# Editing a minibinder against a DUF2262 protein

The target is a DUF2262 domain-containing protein from unclassified Lachnospiraceae.

Target sequence: MDIISESQYIFEKQAFKKLLIDARMHEIVYAETFSLIFYNKYPENDWMPKKMHLIIDAPFWVGDKSNWEKLIQEEGIIEMKDNMIAYELANIRYHNLIGVQKIDFLEKYLCIFLEGEKVLSIAYDNESDYAWILEDDKDLQERVIVGCDGIRIFSRNIPVDAI

Starting binder sequence: MLYDKINEIIDLAYPVLREIYRRKGVDKVRVFAVPTDDGFIIIVEEVERPRRRKRYFLPVEVAERMTPEEIAEEVKESIMRQ

Backbone model:
């Protein structure tokens, strides 16, 4: 059985971009893993939540775009130790560089570009059950979800006409 | 389709799972399905301790053969045994 089609992948990536583009990363939570809380005050469409949690359970890197551009030329997985990630995220939040400007789904990474030439880089390759999940805080039956297990993107409650 | 059935299974299991965790003092849980090559892994995790997550593997053959109610019952029992 083919669980997910190519057109479904394209749809889900576009939905992810629509959910986070122009959102602002207001809160950082660490509870064994990082969760980033994004707010979009004026969502473009009614189905889009105003508050989204990005839960990350894969190699994760945070820093300046110029450094990231050098690192992606190297073999291996770009990652950072949790204490350094916390430091970089706190610095981003402190300087209010929290607006999402661009989102790229690259071969190995989900990349979220923030203000101030900052980059969040989340690897798809991981040893966990999922790499990342973007979800709101509504009751489960109504909750908007887009997630990635490292190979596949999956979703819940995104309208078929959302894009 | 299969996604709709997976979501129905989760919706049926979630209220009981949430209550079980709430009685243990866990206020918030996530329940979701991660697709694999040959089925789905239904994951139940505590929002504050995600590495303590519990798993139920649902082969596609079972998902097609059994009702959502039967599968939800198996999910609940499996999670409670872990």

All structures and binding outcomes here are computed predictions, with no measured affinities behind them.

## 1. I41→K

Binder I41, on the second strand, has no steady contact with the target. Carrying I41→K, the binder is predicted to interact more strongly than the starting design. The lysine lies against target D129 and forms a salt bridge with it, while two contacts near the target's N-terminus drop out. Placing a positive charge beside this aspartate likely explains the gain. This becomes the working design.

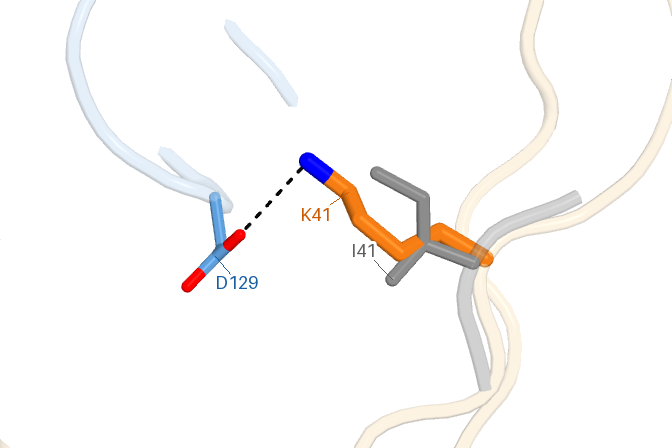
I41→K beside target D129, with the old side chain in gray, the new one in orange and target residues in blue. Each close-up shows one of several predicted models, with close polar atoms joined by dashes; some don't hold up in repeat predictions, and the text doesn't count them.

## 2. N7→F

Binder N7, in the first helix, rests against target R156. For N7→F, the prediction is weaker binding than in the working design. Phenylalanine still touches R156 but finds no new partner, and binder R53 loses contact with target Y130. The ring may be too bulky for this spot. N7 stays.

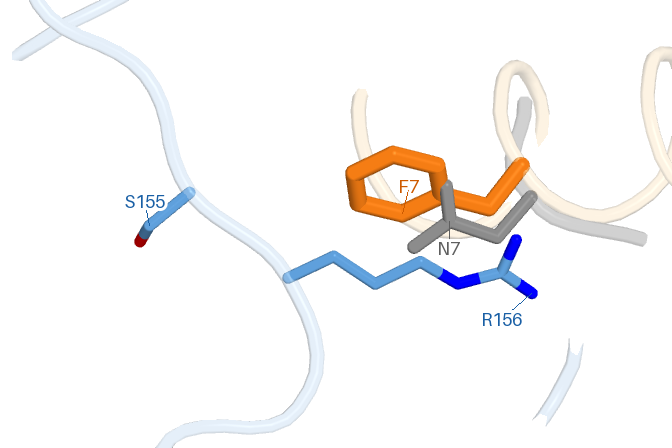
N7→F with target S155 and R156.

## 3. I43→Q

Binder I43, on the second strand, sits against target D129. Owing to I43→Q, the modelled complex weakens. Glutamine keeps that contact without adding a hydrogen bond, so the contacts offer no clear explanation. A polar amide may be poorly compensated where a nonpolar side chain sat. The edit is dropped.

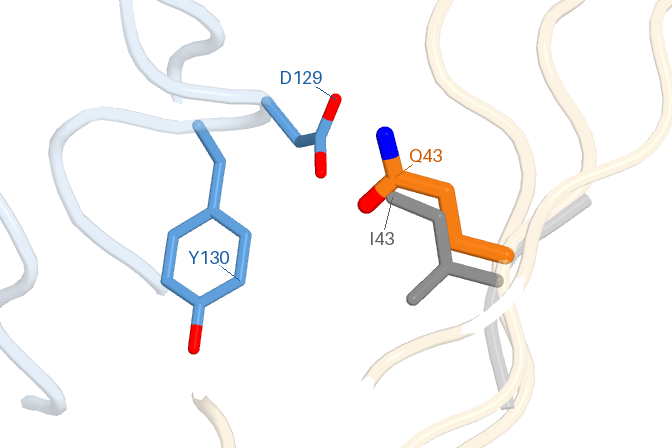
I43→Q with target D129 and Y130.

## 4. V29→I

Binder V29, on the first strand, makes no lasting contact with the target. For this binder, V29→I is predicted to be binding-neutral. Isoleucine does not engage the target either, so its extra carbon probably has little to contribute. The working design keeps valine.

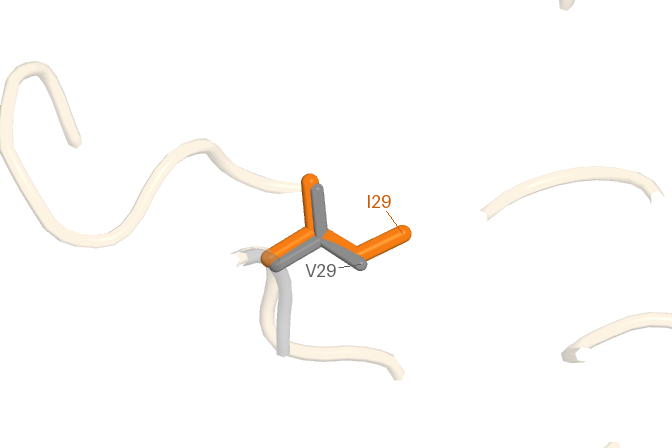
V29→I, with no target residue near enough to be drawn.

## 5. N7→Q

This edit lengthens binder N7, the neighbor of target R156, by one methylene. The computed verdict on N7→Q is reduced binding. Glutamine hydrogen-bonds to R156, and binder Y3 and F32 gain contacts with target S155 and F154 respectively, although binder R53 leaves target Y130. The added contacts do not account for the decline. Both larger replacements fare worse, suggesting that the site prefers a short side chain, and N7 remains.

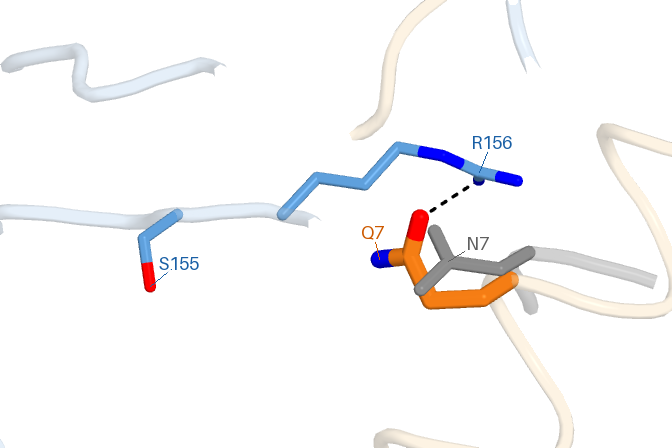
N7→Q with target S155 and R156.

## 6. R51→K

Binder R51, in a loop, touches target E32, hydrogen-bonds to it through the backbone and forms a salt bridge with target D57. With R51→K, the predicted interaction about matches that of the working design. Lysine keeps the E32 contacts and adds target T33, but loses the D57 bridge. That bridge seems dispensable, perhaps because a positive charge remains near these acidic residues. Arginine stays for now.

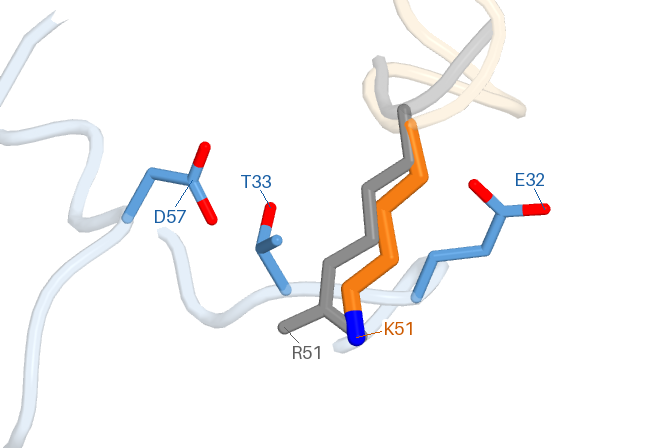
R51→K with target E32, T33 and D57.

## 7. A33→G

Binder A33, on the first strand, only grazes target F154. The binding prediction for A33→G is essentially unchanged. Glycine is just as marginal to the interface, so the methyl group probably contributes little. Binder R53 also loses its contact with target Y130, at no evident cost. The edit is not kept.

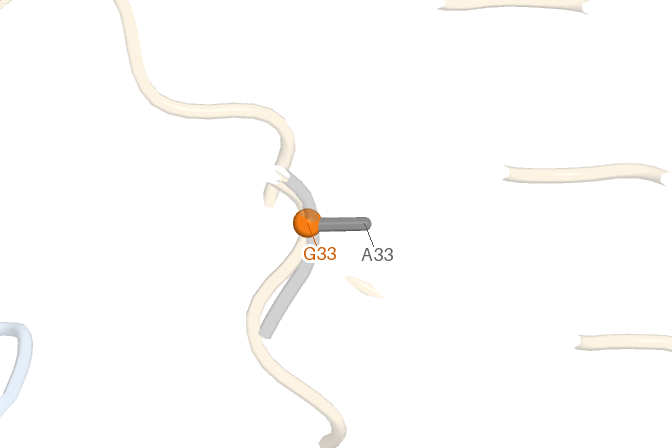
A33→G, with no target residue within drawing range.

## 8. F32→Y

Binder F32, on the first strand, lies against target Y130 and I133. As a result of F32→Y, the complex is predicted to strengthen. Tyrosine keeps I133 and reaches target E135 with a hydrogen bond, while both it and binder R53 lose contact with Y130. The likely advantage is a ring that covers the hydrophobic isoleucine and also offers a hydroxyl to the carboxylate. Y32 joins K41 in the working design.

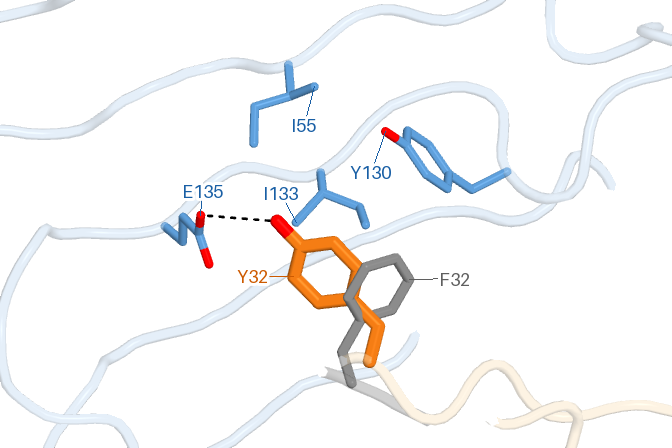
F32→Y with target I55, Y130, I133 and E135.

## 9. R51→F

In the working design, binder R51 touches target E32 and T33, hydrogen-bonds to E32 and pairs with D57. For this binder, R51→F is predicted to hinder binding severely. Phenylalanine still touches E32 and T33, but the D57 bridge and one hydrogen bond to E32 disappear, as does the bond from binder R53 to target S128. Lysine gave up the bridge without penalty, so the likelier problem is an uncharged, rigid ring in an acidic patch. The edit is discarded.

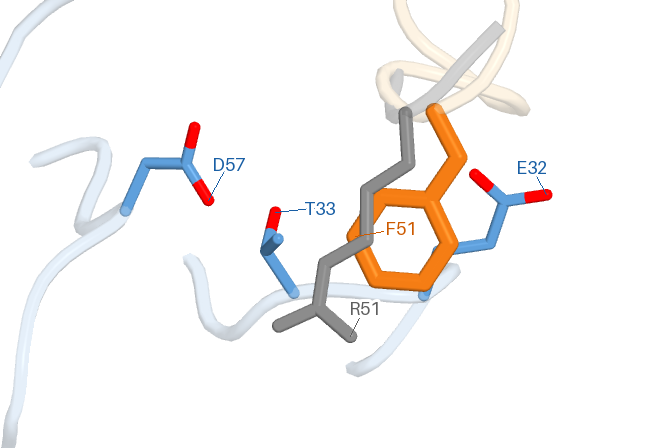
R51→F with target E32, T33 and D57.

## 10. Y32→R and R51→Y

Binder Y32 contacts target I133 and E135, while binder R51 engages target E32, T33 and D57. The computed verdict on Y32→R with R51→Y is greatly reduced binding. Binder R32 keeps I133 and forms a salt bridge with E135. Y51 retains the contacts with target E32 and T33 but loses D57, and binder R49 parts from E32. The result echoes the earlier ring at position 51, though the two edits cannot be separated here. Neither is kept.

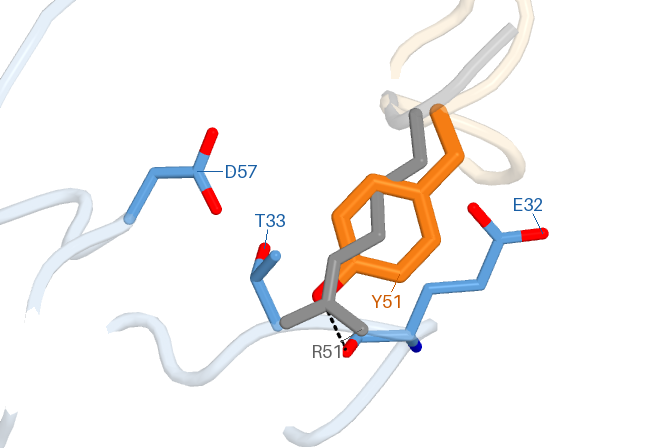
R51→Y with target E32, T33 and D57.

## 11. E48→D

Binder E48, in a loop, brushes target A31 and E32. Carrying E48→D, the binder is expected to hold the target about as well as the working design does. Aspartate makes the same faint contacts with the same charge, which probably explains the lack of effect. E48 stays.

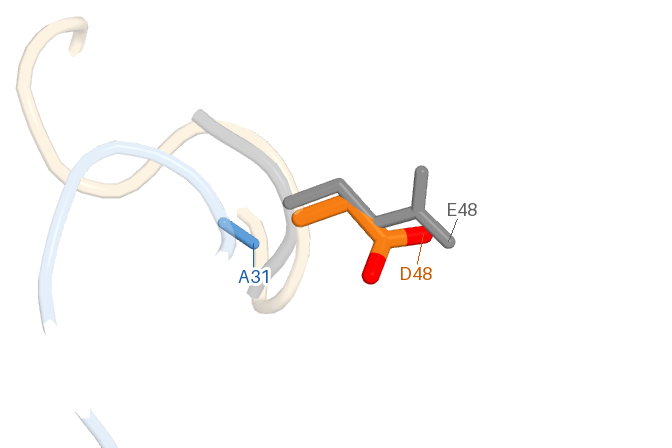
E48→D with target A31.

## 12. I43→P and R51→K

Binder I43 rests on target D129, and binder R51 meets target E32, T33 and D57. For I43→P with R51→K, the prediction is improved binding. Proline keeps the D129 contact, and lysine keeps E32 and T33 without the D57 bridge. Binder K41 trades its salt bridge with D129 for a hydrogen bond to that residue's backbone. Target Y130 gains a contact with binder Y32 and a hydrogen bond from binder R53.

A better fit around D129 and Y130 may underlie the gain. R51→K alone was neutral in an earlier design, which hints at a role for proline, but I43→P is not tested by itself. Both edits enter the working design.

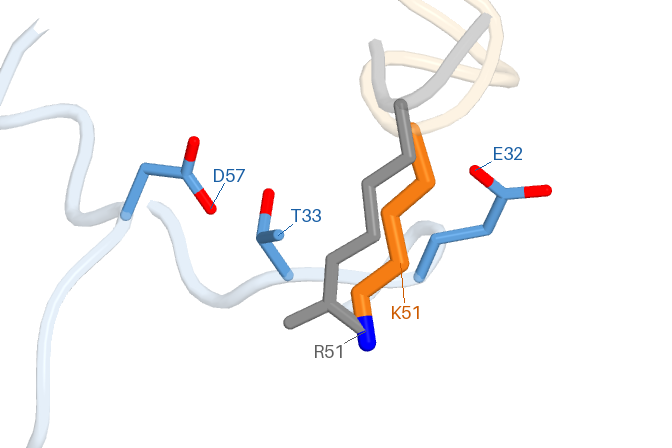
R51→K with target E32, T33 and D57.

## 13. E45→Y and R55→N

Binder E45, on the second strand, lies against target Y130 and hydrogen-bonds to it. Binder R55, on the third, forms a salt bridge with target D129. Owing to E45→Y and R55→N together, the modelled complex weakens sharply. Y45 keeps a hydrogen bond to Y130 but no longer packs against it, and N55 offers D129 only a hydrogen bond. Binder P43 loses D129 and binder R53 loses Y130, although K41 regains its salt bridge. Loosening around this target loop is a plausible cause, with neither edit singled out. Both are dropped.

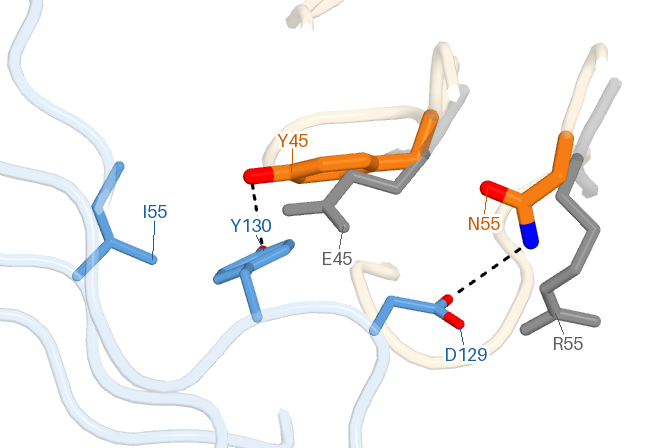
E45→Y and R55→N with target I55, D129 and Y130.

## 14. T36→Y

Binder T36, in a loop, makes only glancing contact with target I3 and R152. For this binder, T36→Y is predicted to hinder binding. Tyrosine hydrogen-bonds to the backbone of target S128, while binder K41 switches from the backbone of target D129 back to a salt bridge. The large ring may disturb the arrangement around K41, though the contacts leave this uncertain. T36 remains.

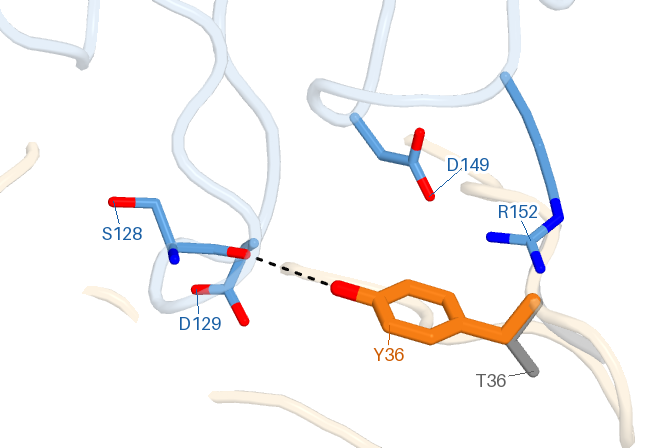
T36→Y with target S128, D129, D149 and R152.

## 15. E45→I

This edit changes only binder E45, which packs and hydrogen-bonds with target Y130. The computed verdict on E45→I is much weaker binding. The variant yields no reliable bound structure, so its contacts cannot be read. Isoleucine's side chain cannot hydrogen-bond, and the earlier tyrosine variant lost the packing, so the site may need both. E45 stays.

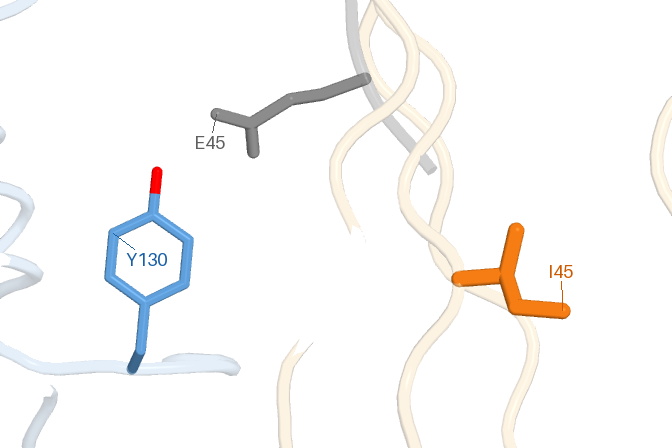
E45→I laid onto the working design's pose, with target Y130.

## 16. R49→E

Binder R49, in a loop, lies against target E32. Carrying R49→E, the binder is predicted to interact more weakly than the working design. Glutamate still touches E32, which brings two negative charges close together, and repulsion is the likely cost. The edit is not adopted.

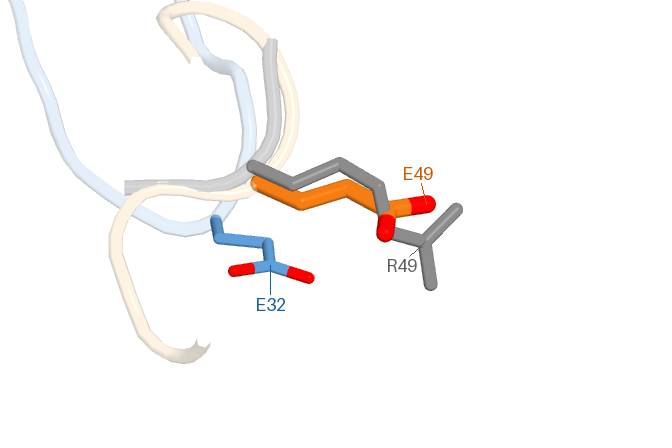
R49→E with target E32.

## The final design

The best design overall is design 12, carrying F32→Y, I41→K, I43→P and R51→K. It is predicted to bind far better than the start, and its interface is modelled with confidence.

Final binder sequence: MLYDKINEIIDLAYPVLREIYRRKGVDKVRVYAVPTDDGFKIPVEEVERPKRRKRYFLPVEVAERMTPEEIAEEVKESIMRQ

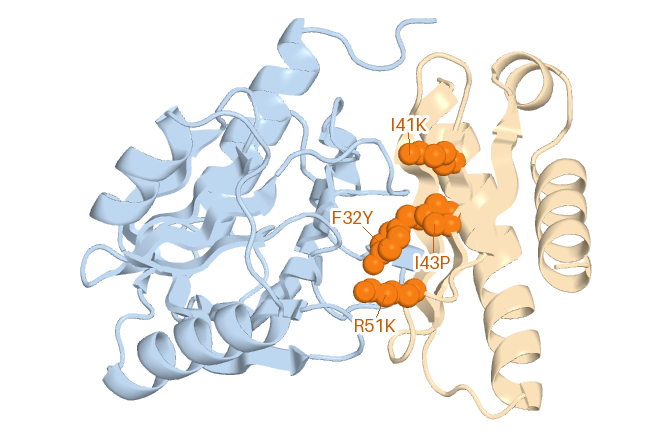
The final complex, with the target in pale blue, the binder in pale orange and side chains that differ from the start as orange spheres.

## What this target wants

The predictions favor positive side chains facing the target's acidic loops. Binder K41, R53 and R55 gather around target D129, with R53 also pairing with D57, while binder R49 and either lysine or arginine at 51 face target E32. Near target Y130 they favor glutamate at binder position 45 and, at 43, isoleucine or proline (tested only with K51). Tyrosine at binder position 32 suits the mixed surface of target I133 and E135.

The remaining interface includes contacts that no edit probes. Binder I10 and Y14 cover target L140, V34 and P35 cover target F154, and D11 and D37 pair with target R156 and R152 respectively.

The predictions disfavor rings at binder position 51, negative charge at 49, glutamine at 43, isoleucine at 45 and added bulk at 7 or 36. Small changes at 29, 33 and 48 make little predicted difference, and an extra hydrogen bond does not by itself ensure a better design.